# Minibinder mutations against a SnoaL-like protein

The target is a SnoaL-like protein from Nocardioidaceae.

Target sequence: MTPTTADRLALDDLVHRYTLLVDQRAFAAVGDLFTSDAELVLPDPPSSLQPTVEVLGREAVVTALGRLAGFAATFHAVVGRIADVDADRPDRATGRVACEAHHVSTADDGRAQDLTWYLHYDDEYALVDGRWLIARRALTIEVITTGPVRKVRS

Starting minibinder: DWFAAMMLYFRFRGAVEEDGDADRARRLIRRFERFLREYKEQYRRDVERMRREGVDPREVERFIRNAERRIERLREQLEEMRRLLRRFEERQRR

In silico complex, binder last:
């Protein structure tokens, strides 16, 4: 079922808030985008590029995403998004998001490296107290690339 | 942590495949070995704590199974790193 215009705008805002807030290191605010009992399912690269590591509950999600603070920078680029509202449950929706997730770190020889995941989020959303929230997000990595980084904003 | 093993692995691949830097590759293997030892130690402490705190035995058993699976995956990754370095070093010799 096609979401209303208002639902599409709200779900689009939700998806972009996640990526912008993660890159800003506002992990508590990212937690507010999830339902209290939300599930985040992460891959375990390089051994598994499919969602295999279950993170249950808002607090655990915040802790898991907070590990991204170990990178010198992250940059999540949303490159595509669709969402559908459940015909039988208009307070539930699903989505699929295409994203390039860039992770910049410094190696022991001083060189900076970008490790990029070309990934999809498979999402379940719930309308809670008038707000769309993420109830479940599963990450599938399609491609991992690495490359040199010339400069990171200090 | 969740990212550490992945980062060490891909830095190792870059050292061998892009830079031909066997010394850095060897250092990265040693860092991976340290990470694996520390992960095992933390896992043992976590199980001990869970039992002391009276956590449901079914939950403790699930935690153990998940940790043992991850340890096995980490061991396999380490063995792959060792094989890749040996192959590289053999190609450098006559």
């Amino acid at each position: 079922m096609t979401p209303t215009t208002a639902d599409r705008l709200a779900l689009d805002d939700l998806v972009h808030r996640y990526t912008l807030l993660v890159d800003q290191r506002a992990f508590a605010a990212v937690g507010d985008l999830f339902t209290s009992d939300a599930e985040l399912v992460l891959p375990d690269p390089p051994s598994s590029l499919q969602p295999t590591v279950e993170v249950l509950g808002r607090e655990a999600v915040v802790t898991a995403l907070g590990r991204l603070a170990g990178f010198a920078a992250t940059f999540h680029a949303v490159v595509g998004r669709i969402a559908d509202v459940d015909a039988d449950r208009p307070d539930r929706a699903t989505g699929r998001v295409a994203c390039e997730a860039h992770h910049v770190s410094t190696a022991d020889d001083g060189r900076a490296q970008d490790l990029t995941w070309y990934l999809h989020y498979d999402d379940e959303y719930a309308l809670v107290d008038g707000r769309w929230l993420i109830a479940r997000r599963a990450l599938t990595i399609e491609v991992i690339t690495t490359g040199p980084v010339r400069k990171v904003r200090s | 942590d969740w990212f550490a093993a992945m980062m060490l692995y891909f830095r190792f691949r870059g050292a061998v495949e892009e830079d031909g830097d066997a010394d850095r590759a060897r250092r990265l293997i040693r860092r991976f070995e340290r990470f694996l030892r520390e992960y095992k130690e933390q896992y043992r402490r976590d199980v001990e704590r869970m039992r002391r705190e009276g956590v449901d035995p079914r939950e403790v058993e699930r935690f153990i199974r998940n940790a043992e699976r991850r340890i096995e995956r980490l061991r396999e990754q380490l063995e792959e790193m060792r094989r890749l370095l040996r192959r590289f070093e053999e190609r450098q010799r006559r």

Nothing here was measured in a lab: all structures and effects on binding are a model's predictions.

## Design 1: Arg70His

Arg70His weakened the modelled interaction. In the parent, the best design so far, Arg70 on the binder's third helix formed a salt bridge with Asp44 in a target loop. Histidine is shorter and mostly uncharged at neutral pH, so it probably could not replace that pairing, and the variant had no reliable predicted binding mode.

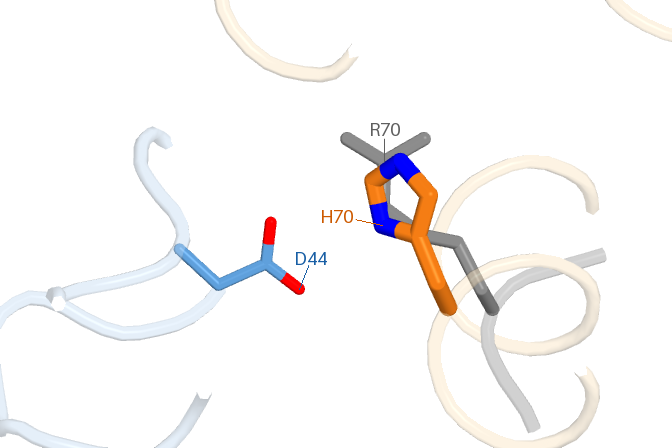
Arg70His near target Asp44, with the old side chain in gray, the new one in orange and target residues in blue. Dashes in these pictures mark polar contacts in a single prediction; the text counts only contacts that most of the models share.

## Design 2: Met6Gln

With Met6Gln, the modelled interface deteriorated sharply. Met6, on the binder's first helix, had rested against the target's Pro45, Leu115 and Trp117. Glutamine is similar in length, but its amide needs hydrogen-bond partners that this greasy patch is unlikely to supply. The model could not place the variant with confidence.

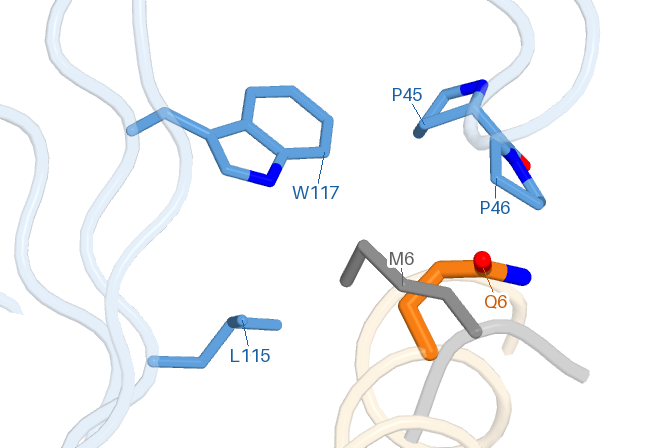
Met6Gln beside target Pro45, Pro46, Leu115 and Trp117.

## Design 3: Phe10Gly + Arg73Trp

Phe10Gly + Arg73Trp made the modelled interaction much weaker, leaving no dependable pose. Phe10 on the first helix had covered the target's Pro46, Leu115, Ile144 and Thr146, while Arg73 on the third paired with its Asp44. Glycine removed a large nonpolar side chain and tryptophan removed a charge; either could have been responsible.

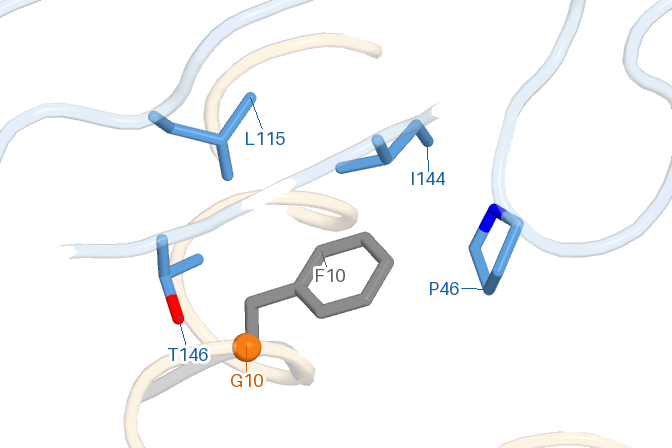
Phe10Gly, with the variant laid onto the parent's pose, near target Pro46, Leu115, Ile144 and Thr146.

## Design 4: Arg11Trp

Arg11Trp improved the modelled interface and became part of the parent. On the first helix, Arg11 had hydrogen-bonded to the target's Ser105 and Thr106 backbone and touched Ala107. Tryptophan gave up those bonds but lay against Ala107 and Asp108 and hydrogen-bonded to Gln113.

On the binder's second helix, Arg24 gained a salt bridge to Asp108 and Leu28 settled against the same residue. A broad ring with a hydrogen-bond donor may suit this partly polar surface better than a flexible chain does.

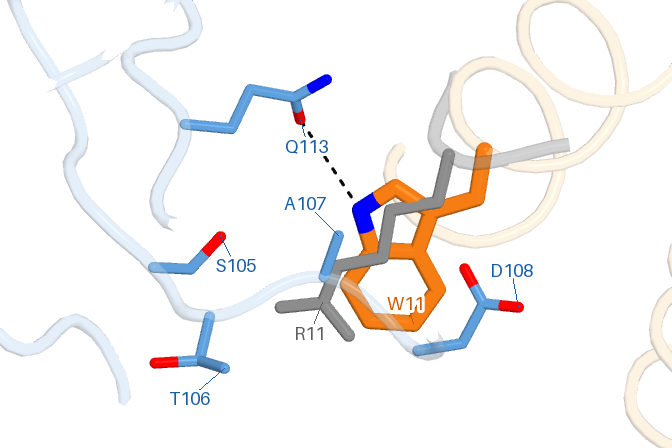
Arg11Trp among target Ser105, Thr106, Ala107, Asp108 and Gln113.

## Design 5: Phe10Asn

After Phe10Asn, the modelled interaction was far weaker and the binder's placement uncertain. Small, polar asparagine presumably could not cover the target's Pro46, Leu115, Ile144 and Thr146 as the aromatic ring had. Unlike Design 3, this change isolated position 10, suggesting that it needs nonpolar bulk.

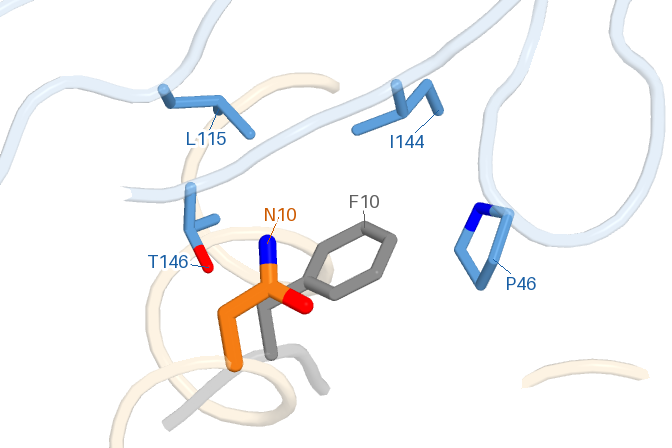
Phe10Asn facing target Pro46, Leu115, Ile144 and Thr146.

## Design 6: Gln77Ile

Gln77Ile caused a large deterioration in the modelled interface. Both side chains at this third-helix position touched the target's Pro46, so the local contact does not explain the result. Elsewhere, the binder's Asp1 and Trp2 picked up contacts with the target's Arg67 and Pro45, respectively, while Trp11 and Leu28 lost theirs with Asp108. The branched side chain may have shifted how the binder sat.

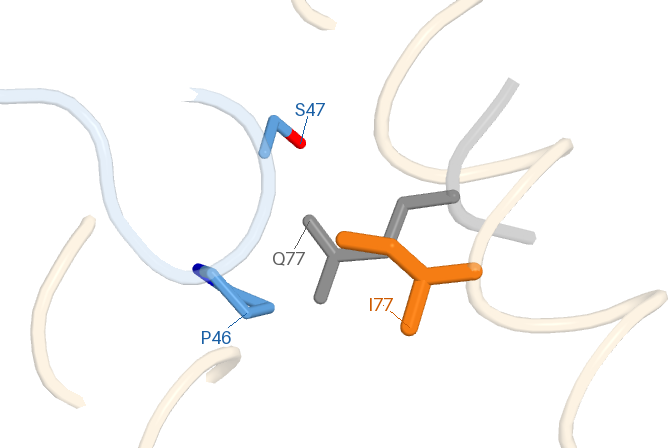
Gln77Ile next to target Pro46 and Ser47.

## Design 7: Arg73Lys

Arg73Lys left the modelled interaction much weaker, despite preserving the charge. Arg73 had leaned on the target's Asp44 and Ser47 and formed a salt bridge with Asp44, whereas lysine only grazed Ser47. Arginine's longer reach and broad guanidinium tip seem to matter here.

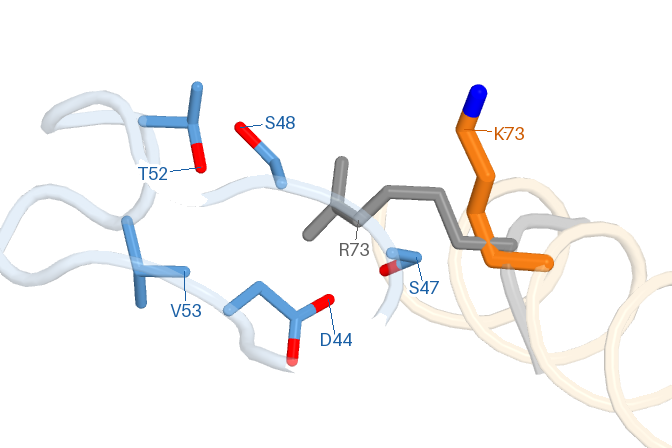
Arg73Lys with target Asp44, Ser47, Ser48, Thr52 and Val53.

## Design 8: Tyr9Asp

With Tyr9Asp, the modelled interface got substantially worse, and no trustworthy pose emerged. Tyr9 on the first helix had lain against the target's Pro46. Aromatic rings pack well on proline, and a short, charged aspartate probably offered too little surface in exchange.

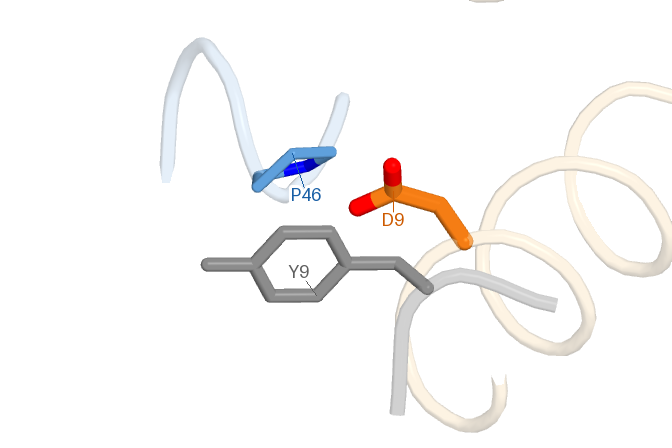
Tyr9Asp beside target Pro46.

## Design 9: Gln77Asp

Gln77Asp strengthened the modelled interaction and was carried forward alongside Trp11. Aspartate touched the target's Pro46 just as glutamine had, so the contacts offer no clear reason for the gain. Together with the isoleucine result, it suggests that this position prefers a small polar side chain to a hydrophobic one.

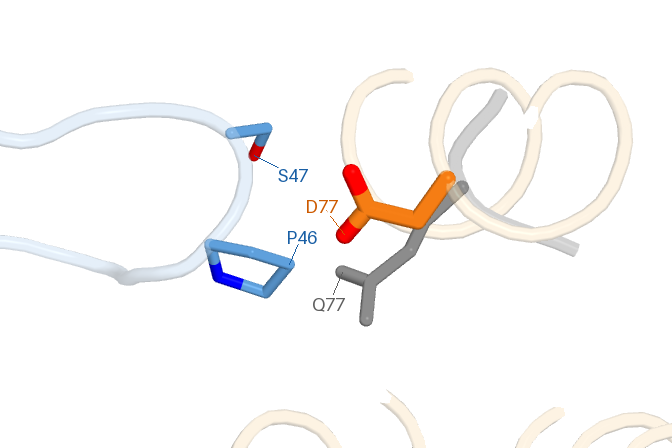
Gln77Asp next to target Pro46 and Ser47.

## Design 10: Arg70Phe + Arg73Lys

Under Arg70Phe + Arg73Lys, the modelled interface deteriorated badly, with no convincing placement of the binder. Both arginines had formed salt bridges with the target's Asp44, which phenylalanine cannot do and Lys73 had already failed to do. Since Arg73Lys alone was very damaging to an earlier parent, the cost of phenylalanine remains unknown.

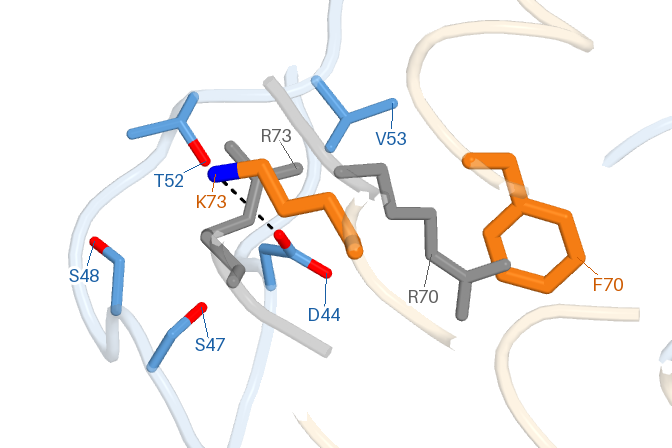
Arg70Phe + Arg73Lys near target Asp44, Ser47, Ser48, Thr52 and Val53.

## Design 11: Arg70His

Arg70His, now on the parent carrying Trp11 and Asp77, greatly weakened the modelled interaction. This time histidine formed a hydrogen bond to the target's Asp44, but arginine's packing and salt bridge were gone. A neutral hydrogen bond appears to be a poor substitute for the charged pair.

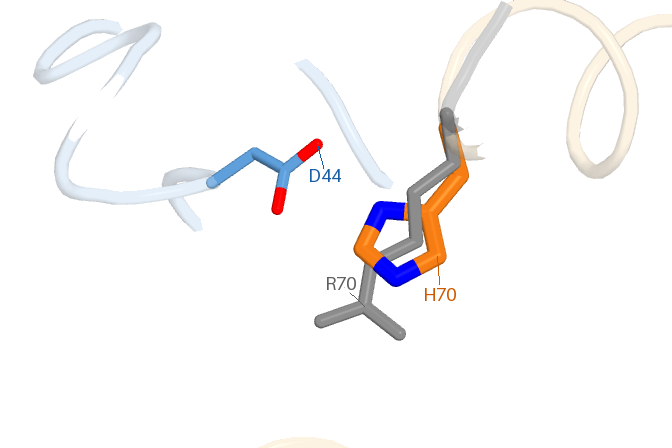
Arg70His beside target Asp44.

## Design 12: Leu28Ile

Leu28Ile made the modelled interface worse. Leu28 on the second helix had rested on the target's Asp108, while isoleucine kept no consistent contact with the target. The two are isomers, but isoleucine branches closer to the backbone, which may have kept its bulk out of reach of that loop.

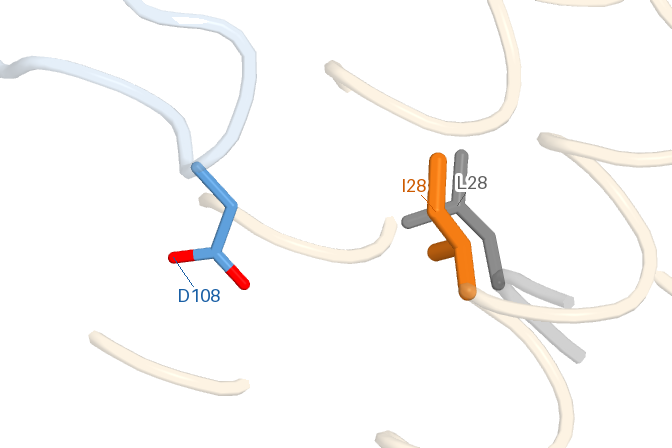
Leu28Ile near target Asp108.

## Design 13: Arg70Lys

Arg70Lys left the modelled interaction essentially unchanged, and the parent kept its arginine. Lysine preserved both the packing and the salt bridge with the target's Asp44. Position 70 therefore seems to need a positive charge on a long side chain, without the specific preference for arginine seen at position 73.

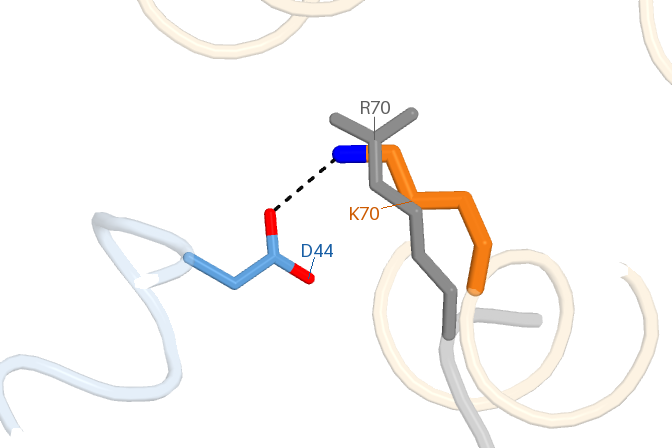
Arg70Lys alongside target Asp44.

## Design 14: Asp19Val

With Asp19Val, the modelled interaction got weaker. On the first helix, Asp19 had formed a salt bridge with the target's Arg111 while sitting near the like-charged Asp109. Valine engaged neither. The binder's Arg24 also lost its unfavorable closeness to Arg111, and Arg73 lost contact with the target's Ser47. The salt bridge may have been worth more than the relief from repulsion.

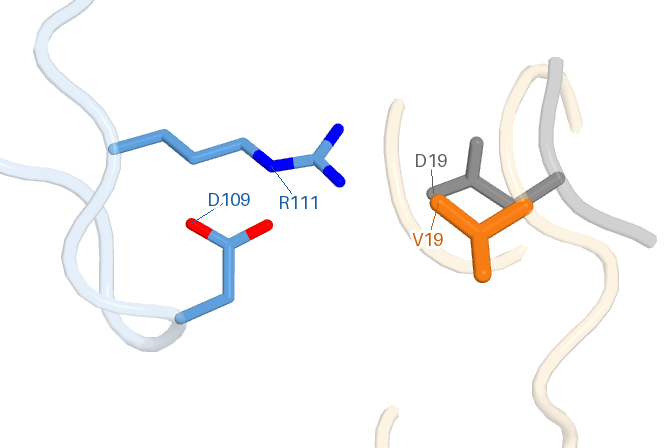
Asp19Val near target Asp109 and Arg111.

## Design 15: Phe3Val

Phe3Val worsened the modelled interface. Phe3, early in the first helix, had reached the target's Arg67, Leu68, Phe71 and Trp117; the smaller valine retained only Arg67 and Phe71.

The binder's Trp2 and Met6 found new contacts nearby, but Met7 came away from the target's Leu115, Phe10 from Pro46 and Trp11 from Asp108. An underfilled site may have let the whole helix shift.

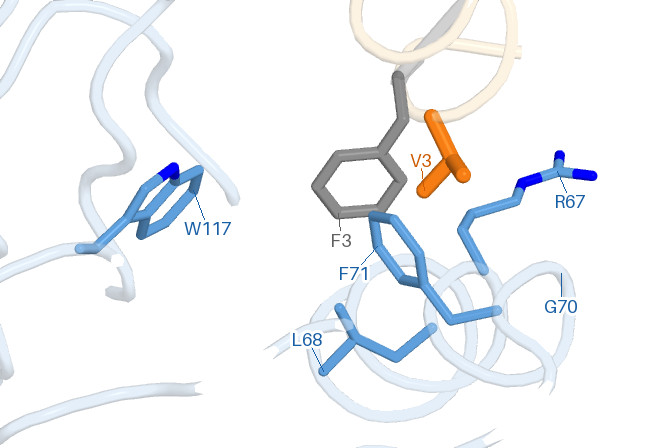
Phe3Val among target Arg67, Leu68, Gly70, Phe71 and Trp117.

## Design 16: Asn66Gln + Arg69Gln

Asn66Gln + Arg69Gln gave a stronger modelled interaction, and both mutations joined the parent. Neither third-helix position had been in lasting contact with the target. Gln66, one carbon longer than asparagine, now hydrogen-bonded to the backbone of Glu54 in a target strand, while Gln69 stayed out of contact.

The gain came even though binder Trp2 left the target's Leu42 and Arg73 left its Ser47. The new hydrogen bond is a plausible cause, but neither mutation was tried alone.

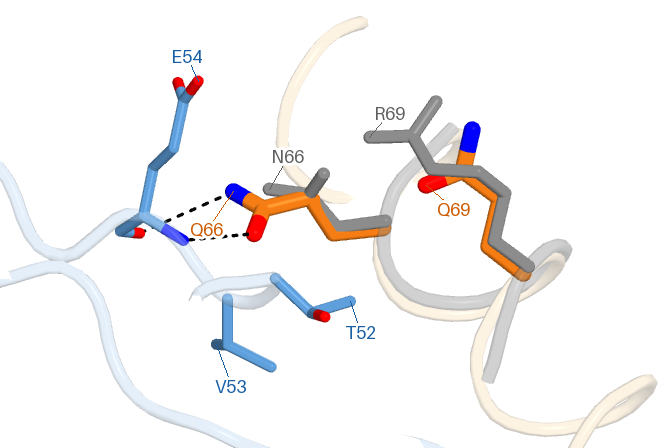
Asn66Gln + Arg69Gln near target Thr52, Val53 and Glu54.

## Design 17: Gly14Asp + Arg70His

Gly14Asp + Arg70His produced a steep decline in the modelled interface. Where Gly14 on the first helix had made no steady contact, aspartate hydrogen-bonded to the target's Gln113 and Thr146. His70 again traded the Asp44 salt bridge for a hydrogen bond, and binder Trp2 exchanged the target's Val53 for Leu42. Histidine's history made it the likelier cause, although the pair left the effect of Asp14 unresolved.

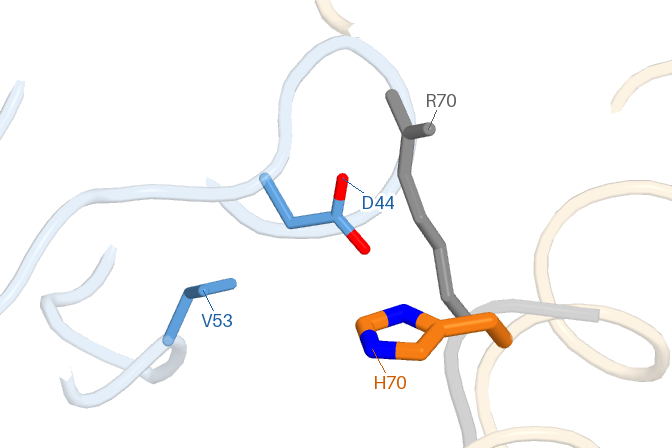
Arg70His with target Asp44 and Val53.

## Design 18: Arg70His

Arg70His alone, on the same parent, made the modelled interaction far weaker. Histidine kept only a hydrogen bond to the target's Asp44, and binder Trp2 again lost Val53. This mutation was thus enough for a large decline without Asp14, reinforcing the case for a positive charge at position 70.

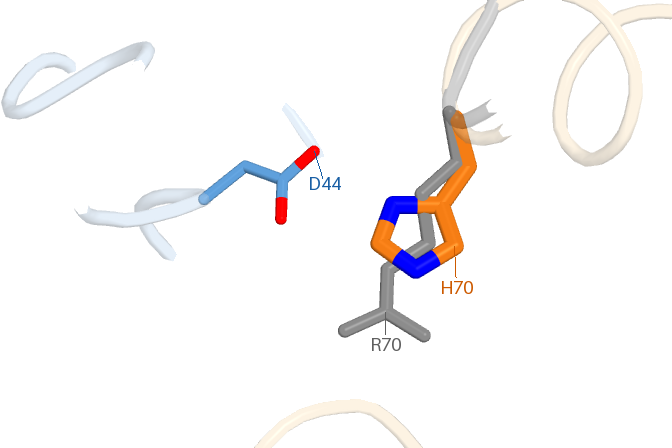
Arg70His next to target Asp44.

## The final design

The best overall was Design 16, carrying Arg11Trp + Asn66Gln + Arg69Gln + Gln77Asp. Its modelled interface was confidently predicted and far better than that of the starting design.

Final minibinder: DWFAAMMLYFWFRGAVEEDGDADRARRLIRRFERFLREYKEQYRRDVERMRREGVDPREVERFIRQAEQRIERLREDLEEMRRLLRRFEERQRR

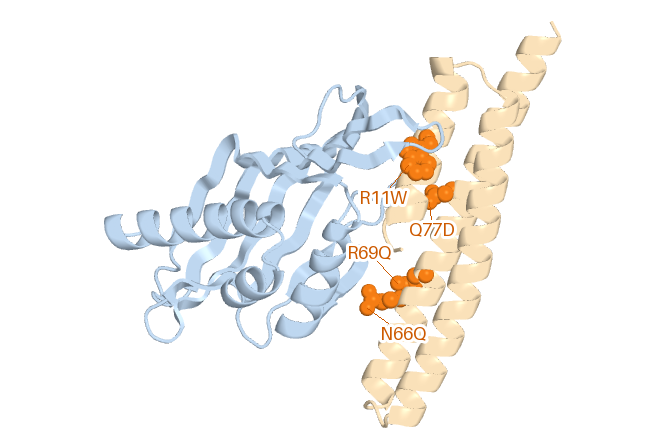
The whole final complex, with the target in pale blue, the binder in pale orange and side chains that differ from the start as orange spheres.

## What this target wants from a binder

The predictions favor large nonpolar or aromatic side chains along the binder's first helix: Phe3 against the target's Leu68, Phe71 and Trp117, Met6 against Pro45, Leu115 and Trp117, Tyr9 on Pro46, and Phe10 across Pro46, Leu115, Ile144 and Thr146. Smaller or more polar replacements fared worse. At position 11 they favor tryptophan, which combined packing with a hydrogen bond to the target's Gln113.

Around that core, they favor positive charges that reach the target's Asp44, with arginine or lysine at binder position 70 and arginine at 73. They also favor Asp19 opposite the target's Arg111, Leu28 against its Asp108, and aspartate at 77 beside its Pro46. Gln66 and Gln69 are supported only as a pair.

The predictions argue against histidine at 70, lysine at 73 and isoleucine at 28 or 77. Even swaps that preserved charge or size weakened the modelled interaction when the new side chain no longer reached its partner.